# Editing a minibinder against a stress-response A/B barrel protein

An arginine on one of the target's helices lies in the middle of this binding site, where the starting binder meets it with both an acidic side chain and aromatic rings. The target is a stress-response A/B barrel domain-containing protein from Methylococcaceae, and the binder is a 74-residue miniprotein that engages it with two helices. All structures and binding outcomes here are computed estimates, and none has been measured.

Target sequence: MKRCYGGLVSLALLGGMGSAWAEPGQVHHVVVAWLKEPGSHSARSRYVEISRGLAKLPGVVSYSVGAAVPSPHALADDSYDVAVAAVFKDKKALEDYNANPAHRKAVDDMRPLVQKLVVYDFVE

Starting binder: MSAKLKKEIEDAENELLFLYPDRAQDIASIKYLKAKKEDDEEKQEQIAFFKQYLIDTKQDIADKEAELRELRAQ

In silico complex, binder last:
């Protein structure tokens, strides 16, 4: 049997299936930003530079930041300048991140660059 | 309305669009930190940090709202 690790099957059943309630899954934090200077390489580069400091904060599992991908797909919104995709272990890790003074300072530093910003948080 | 005045109004309105959520987040962060079980110097420093940001953000809102009122009266 390809799933023949009997200890693994037993452990998976006990570990994965023994909970009457699901633990909070990883939380994905998505930020989409339109800059005051649309299409500006220098404005985007500055936003990315500030973001790299945020990537180092406690609780961040992964952090990606980059420019919109031009797309002919009708449902792909490519009107924004820069987006962030970050992952946190759970909701508490995200809440701790949002309440970190370094995060608040980064938000303040980013504000002069940003025309519009939308945040999406979702759980796996 | 002149192009200059229209831009000044739009800039002030855009700043308020960020200041109101900033105020709400500063309030939420203080509330969150106060509810944490830890009660150490770091927690108190974090709370003090956000309390100062809240004071400053409230003042910025008041100043920008006053500026916007004056611009709209021209």
């Amino acid at each position: 049997m390809k799933r023949c690790y009997g200890g693994l099957v037993s452990l998976a059943l006990l570990g994965g299936m023994g909970s009457a309630w699901a633990e909070p899954g990883q939380v994905h934090h998505v930020v989409v930003a339109w800059l005051k200077e649309p299409g500006s390489h220098s404005a985007r580069s500055r936003y990315v530079e500030i973001s790299r400091g945020l990537a180092k904060l406690p609780g961040v599992v992964s952090y990606s930041v980059g420019a919109a991908v031009p797309s002919p797909h009708a449902l792909a919104d490519d009107s924004y300048d820069v987006a962030v995709a970050a992952v946190f272990k759970d909701k508490k890790a995200l809440e701790d991140y949002n309440a970190n003074p370094a995060h608040r300072k980064a938000v303040d530093d980013m504000r002069p660059l940003v025309q519009k910003l939308v945040v999406y948080d979702f759980v796996e | 309305m002149s192009a200059k005045l229209k831009k000044e109004i739009e800039d002030a309105e855009n700043e308020l669009l960020f200041l109101y959520p900033d105020r709400a987040q500063d309030i939420a962060s203080i509330k969150y930190l106060k509810a944490k079980k830890e009660d150490d110097e770091e927690k108190q420093e974090q709370i003090a940090f956000f309390k100062q940001y809240l004071i400053d953000t409230k003042q910025d809102i008041a100043d920008k709202e006053a500026e916007l009122r004056e611009l709209r009266a021209q």

Each variant is made from, and compared with, the best design so far, called the parent. Edited residues always belong to the binder.

Variant 1. K34→E + Y53→K changes a helix 1 lysine with no lasting target contact and a helix 2 tyrosine that rests against target R104 and D108. The pair makes predicted binding much worse, and the parent stays. The model cannot place this variant reliably. Losing the tyrosine ring is the likelier cause, although the charge reversal at 34 may contribute.

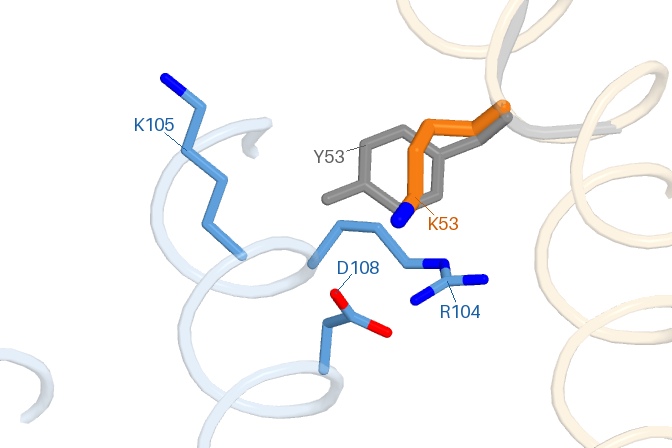
Y53→K is laid onto the parent's pose near target R104, K105 and D108, with the old side chain gray, the new one orange and target residues blue. Throughout, dashed lines are the polar contacts of just the one model drawn; only those that persist from model to model count as bonds in the text.

Variant 2. L33→F enlarges a helix 1 leucine that touches target A99. With this edit, predicted binding drops sharply. The ring still reaches A99, but the binder shifts, separating its S29 from target A99, its Y32 from target E95 and its K36 from target D96. The ring probably needs more room than this spot offers.

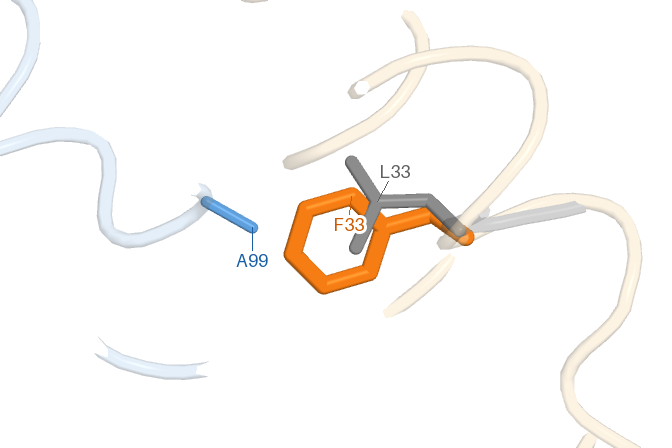
L33→F is shown beside target A99, with the parent laid onto the new pose.

Variant 3. N14→V + F49→R replaces a helix 1 asparagine hydrogen-bonded to target Q115 and a helix 2 phenylalanine lying across target P101, R104 and K105. The computed effect on binding is strongly unfavorable. No dependable arrangement emerges, but an arginine at 49 would plausibly be repelled by those two basic target residues.

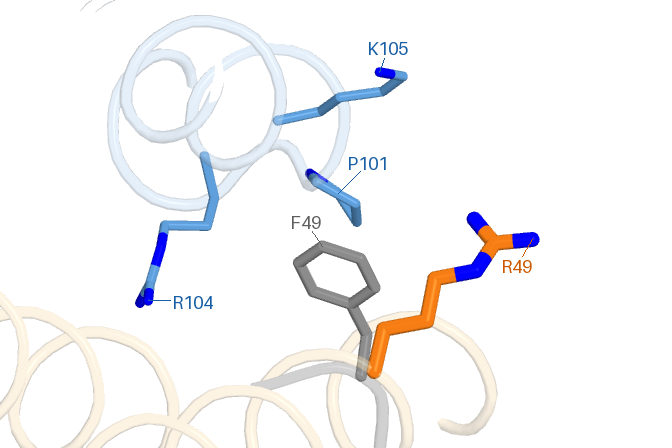
F49→R is shown with target P101, R104 and K105.

Variant 4. Q46→E + F49→Y alters two helix 2 residues that touch target P101, with F49 also reaching R104 and K105. These edits make the design bind worse in the prediction. Both new residues keep P101, and Y49 hydrogen-bonds to its backbone while retaining R104 and losing K105. Added polarity may suit this patch poorly, though either edit could be responsible.

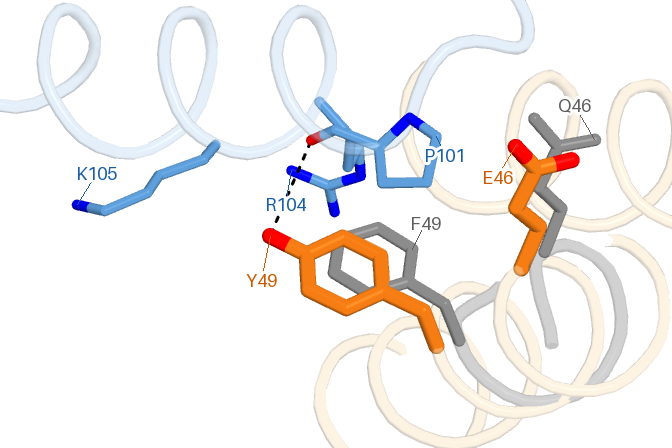
Q46→E + F49→Y is shown with target P101, R104 and K105.

Variant 5. N14→G removes the side chain from the helix 1 residue that hydrogen-bonds to target Q115. If you make this edit, modelled binding stays roughly put, and the parent is kept. Glycine has no persistent contact with the target, which suggests that the bond is worth little, as is common where water can substitute.

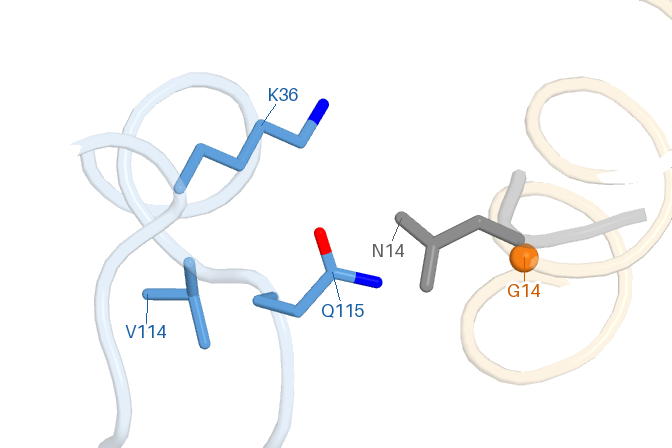
N14→G is shown with the target's K36, V114 and Q115.

Variant 6. E10→K + D26→I removes two helix 1 acids: E10 has no regular target partner, while D26 forms a salt bridge with target R104. The predicted effect is highly unfavorable. I26 lies against R104, and binder D22 picks up a bridge to it. That substitute may be inadequate, or the binder's more positive charge may suit this basic patch badly.

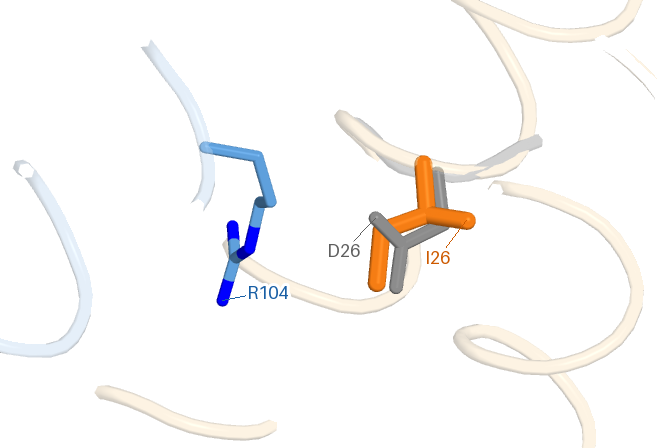
D26→I is shown beside target R104, with the parent laid onto the new pose.

Variant 7. D22→E + F50→N lengthens the helix 1 acid paired with target R111 and replaces a helix 2 ring covering target A99, N100, P101 and R104. Together they make computed binding worse. The binder shifts, and N50 hydrogen-bonds to R104 and the A99 backbone. E22 keeps its bridge but approaches the target's negative D108. Repulsion, lost packing or both probably outweigh the new hydrogen bonds.

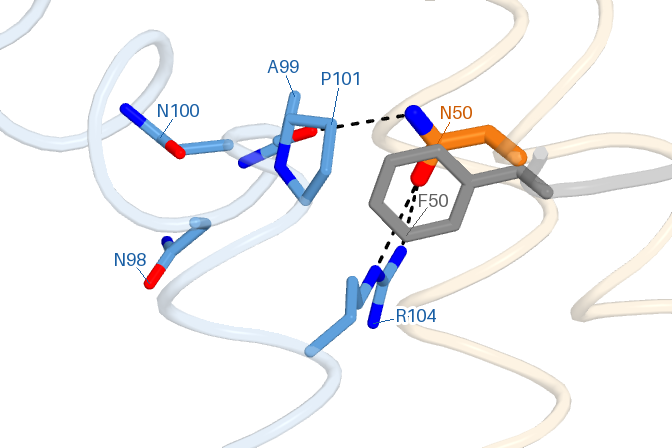
F50→N is shown with target N98, A99, N100, P101 and R104.

Variant 8. F50→L puts a smaller hydrophobic residue in place of that same ring over target A99, N100, P101 and R104. Expected binding holds about level, so the edit is not carried forward. In a shifted pose, leucine keeps P101 and R104, suggesting that position 50 can do its job without being aromatic.

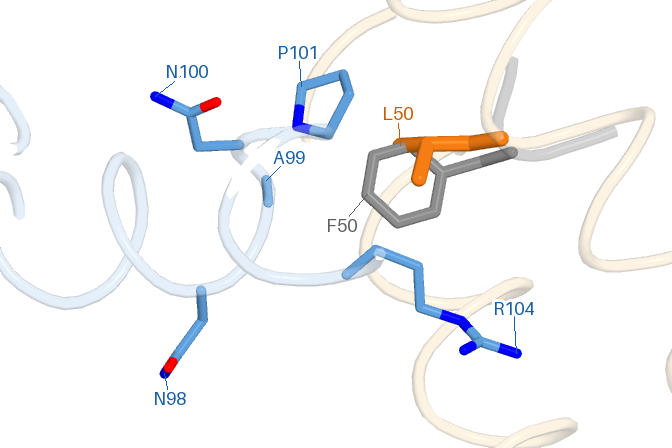
F50→L is shown with target N98, A99, N100, P101 and R104.

Variant 9. F18→V + Y53→G removes the helix 1 ring that spans target R111 and V114 through L117, along with the ring on target R104 and D108. The modelled effect on binding is severely unfavorable. The binder moves, V18 reaches only R111, and G53 offers just a backbone hydrogen bond to R104. Lost packing is the likely cause, but the two edits' shares cannot be separated.

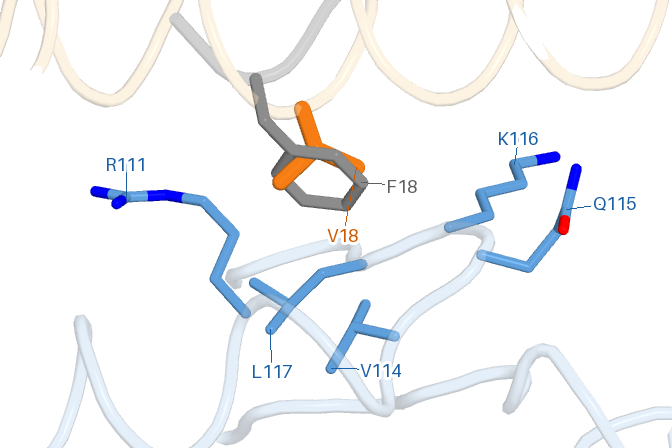
F18→V is shown with target R111, V114, Q115, K116 and L117.

Variant 10. N14→T + D22→W changes the helix 1 partners of target Q115 and R111, respectively. The design is predicted to bind much as before, and the parent stays. T14 still hydrogen-bonds to Q115, while W22 settles against target H103, R104 and V107. Binder E15 now bridges to the target's R111 and K36, and binder F18 trades target Q115 and K116 for V107. Gains and losses appear to cancel.

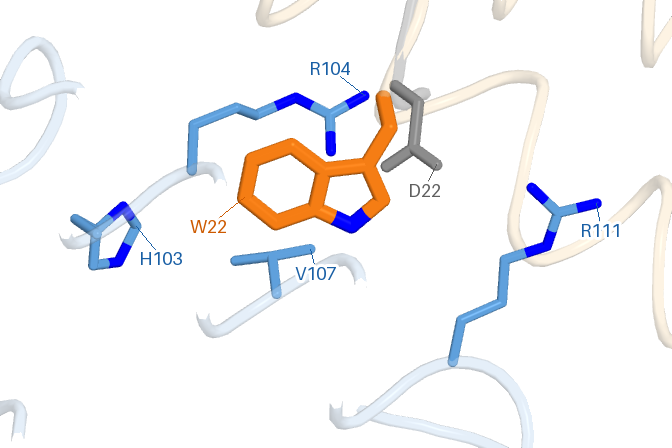
D22→W is shown with target H103, R104, V107 and R111.

Variant 11. K36→I + F50→Y replaces the binder's loop lysine, which pairs with target D96, and adds a hydroxyl to the ring over target A99 through P101 and R104. If you make both edits, computed binding falls steeply. There is no trustworthy pose to inspect, so the missing salt bridge and a poorly accommodated hydroxyl both remain possible causes.

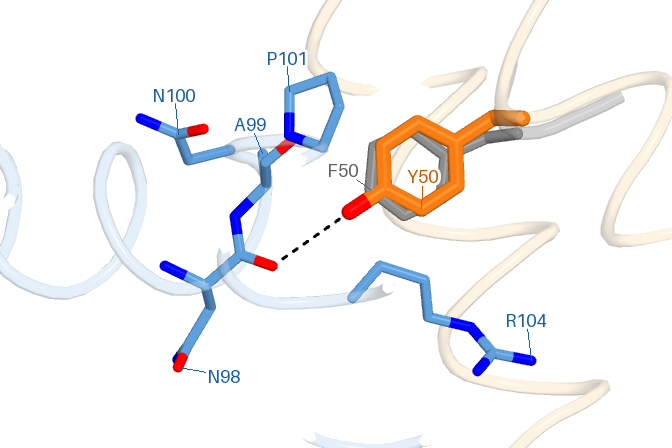
F50→Y is shown with target N98, A99, N100, P101 and R104.

Variant 12. S29→I + F49→L changes a helix 1 serine touching target A99 and the ring on target P101, R104 and K105. The expected effect on binding is very unfavorable. I29 keeps A99, but L49 reaches only P101. As the pose moves, binder F50 loses target N100 and P101, and binder Y53 loses target D108. Leucine may be too small at 49, or branched isoleucine awkward at 29.

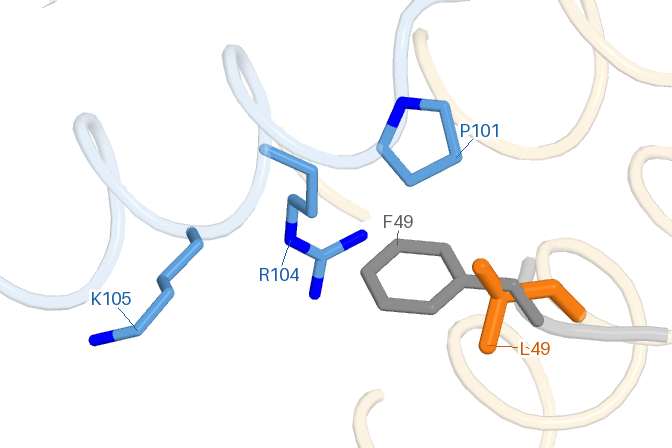
F49→L is shown with target P101, R104 and K105.

Variant 13. D26→E + Y53→E lengthens the acid bridged to target R104 and replaces the tyrosine on target R104 and D108. The pair makes modelled binding far worse. E26 keeps the bridge in a shifted pose, whereas E53 loses the ring's packing and brings negative charge near D108. That points toward position 53, without clearing the other edit.

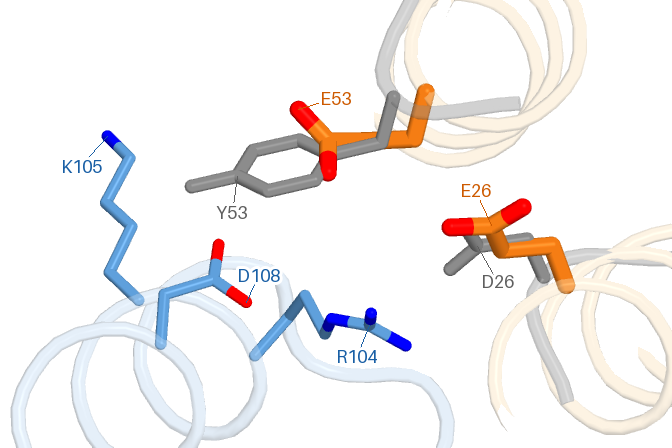
D26→E + Y53→E is shown with target R104, K105 and D108.

Variant 14. L33→Y replaces the leucine resting on target A99. With this edit, predicted binding goes down a long way. Y33 touches A99 and hydrogen-bonds to its backbone, but the binder is displaced: its Y32 leaves target E95, its K36 leaves target D96 and its F50 leaves target N100. As with phenylalanine, a ring here seems to cost the neighbours their contacts.

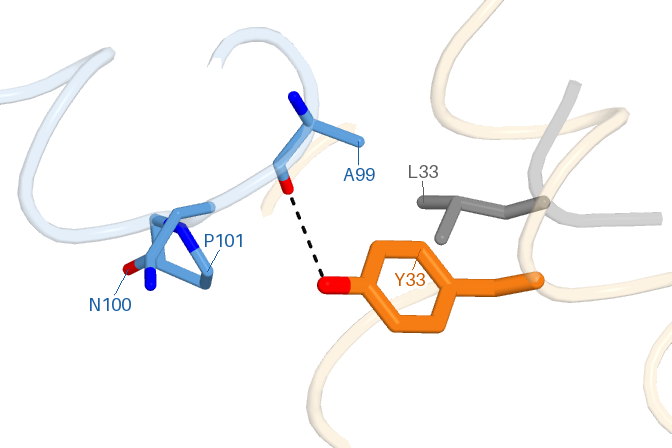
L33→Y is shown with target A99, N100 and P101.

Variant 15. L33→I + F50→W edits two residues that share target A99, with F50 also covering N100, P101 and R104. The computed effect on binding is essentially null, and the parent is retained. I33 keeps A99, while W50 lies against A99 and R104 and hydrogen-bonds to the A99 backbone. At least in combination, an aliphatic residue at 33 and a larger ring at 50 seem to fit.

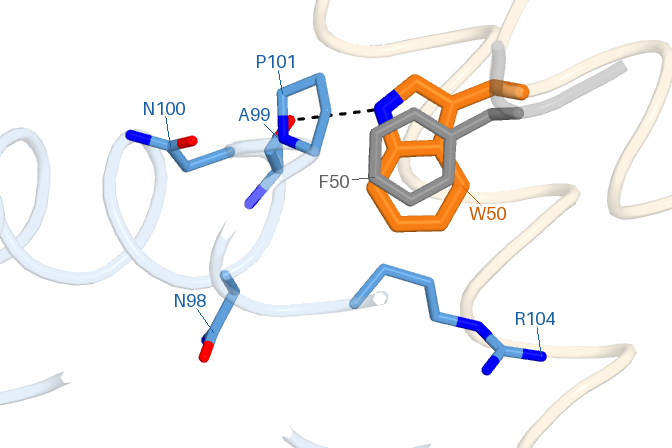
F50→W is shown with target N98, A99, N100, P101 and R104.

Variant 16. S29→N + A62→I changes the serine against target A99 and a helix 2 alanine with no lasting target contact. These edits make predicted binding better, and this variant becomes the parent. N29 keeps A99 and adds a hydrogen bond to the backbone of target N98, while I62 stays off the interface. The amide's longer reach is a plausible explanation, but an indirect contribution from I62 cannot be excluded.

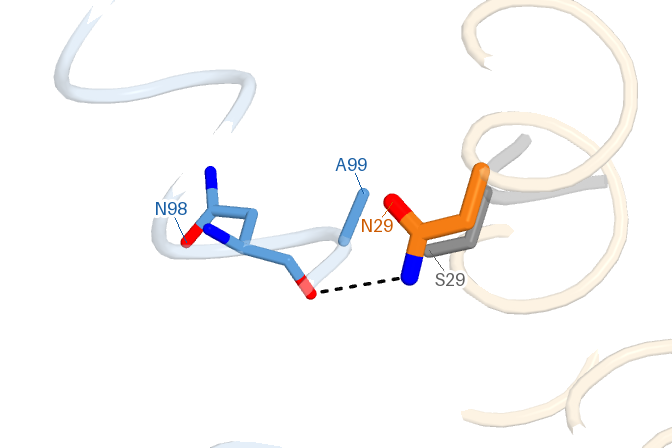
S29→N is shown with target N98 and A99.

Variant 17. P21→A replaces a proline within helix 1 that has no persistent target contact. If you make this edit, modelled binding goes up, so it joins S29→N + A62→I in the parent. Alanine does not engage the target either, and contacts do not explain the gain. Because proline interrupts helical hydrogen bonding, alanine may steady the stretch carrying binder F18, D22 and D26.

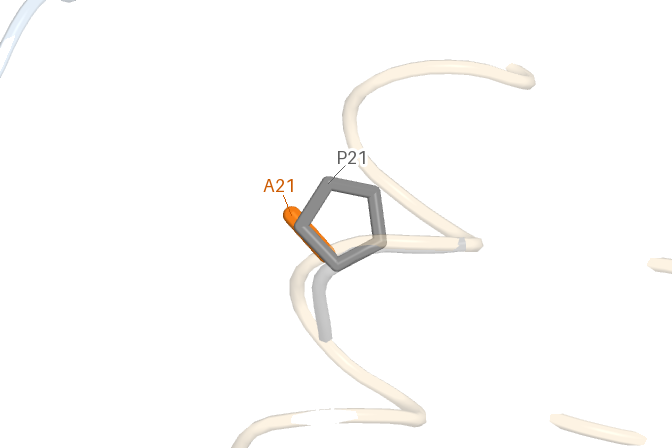
P21→A is shown with no target residue near enough to draw.

Variant 18. Y53→Q replaces the tyrosine that, in this parent, lies against target R104 and D108 and hydrogen-bonds to D108. The predicted effect on binding is strongly unfavorable, and the parent stands. The model finds no reliable placement for the variant. This edit isolates position 53, and suggests that a flexible polar side chain cannot replace the tyrosine's broad packing surface.

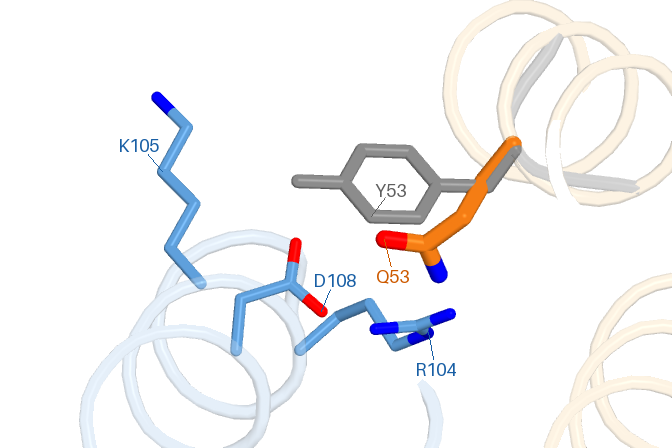
Y53→Q is laid onto the parent's pose near target R104, K105 and D108.

The best design overall is variant 17, which carries P21→A + S29→N + A62→I. Its interface is modelled with confidence, and it is predicted to bind far better than the starting binder.

Final binder: MSAKLKKEIEDAENELLFLYADRAQDIANIKYLKAKKEDDEEKQEQIAFFKQYLIDTKQDIIDKEAELRELRAQ

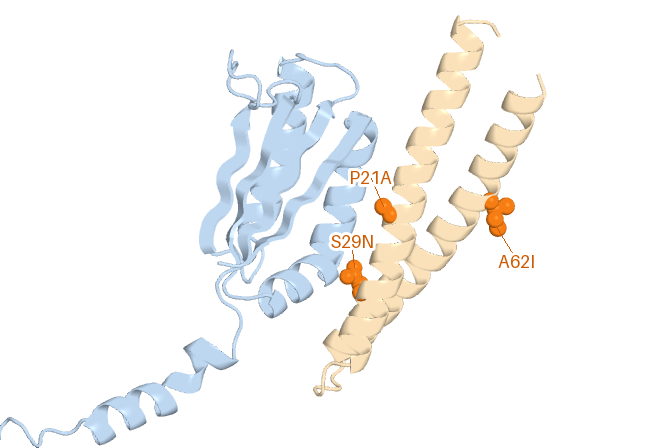
The final complex is shown with the target pale blue, the binder pale orange and side chains that differ from the start as orange spheres.

The predictions favor a binder that covers target P101, R104 and their neighbours with large hydrophobic side chains from helix 2. The clearest case is tyrosine at binder position 53. Phenylalanine looks preferable at 49, although its replacements all come with second edits. Position 50 accepts phenylalanine, leucine or, alongside I33, tryptophan.

Around that patch, the favored design keeps binder F18 against target R111 and V114 through L117, binder D26 paired with target R104, and binder Y32 and K36 at target D96, though no variant isolates these residues. It has alanine at 21 and, together with I62, an asparagine at 29 that reaches the target backbone. Binder position 14 is tolerant, and 22 can take tryptophan alongside T14.

The predictions argue against aromatic rings at binder position 33, proline at 21 and giving up the tyrosine at 53. More tentatively, they disfavor positive charge facing target R104 and K105, and acids close to target D108. An added hydrogen bond is not enough to justify an edit that disturbs the surrounding packing.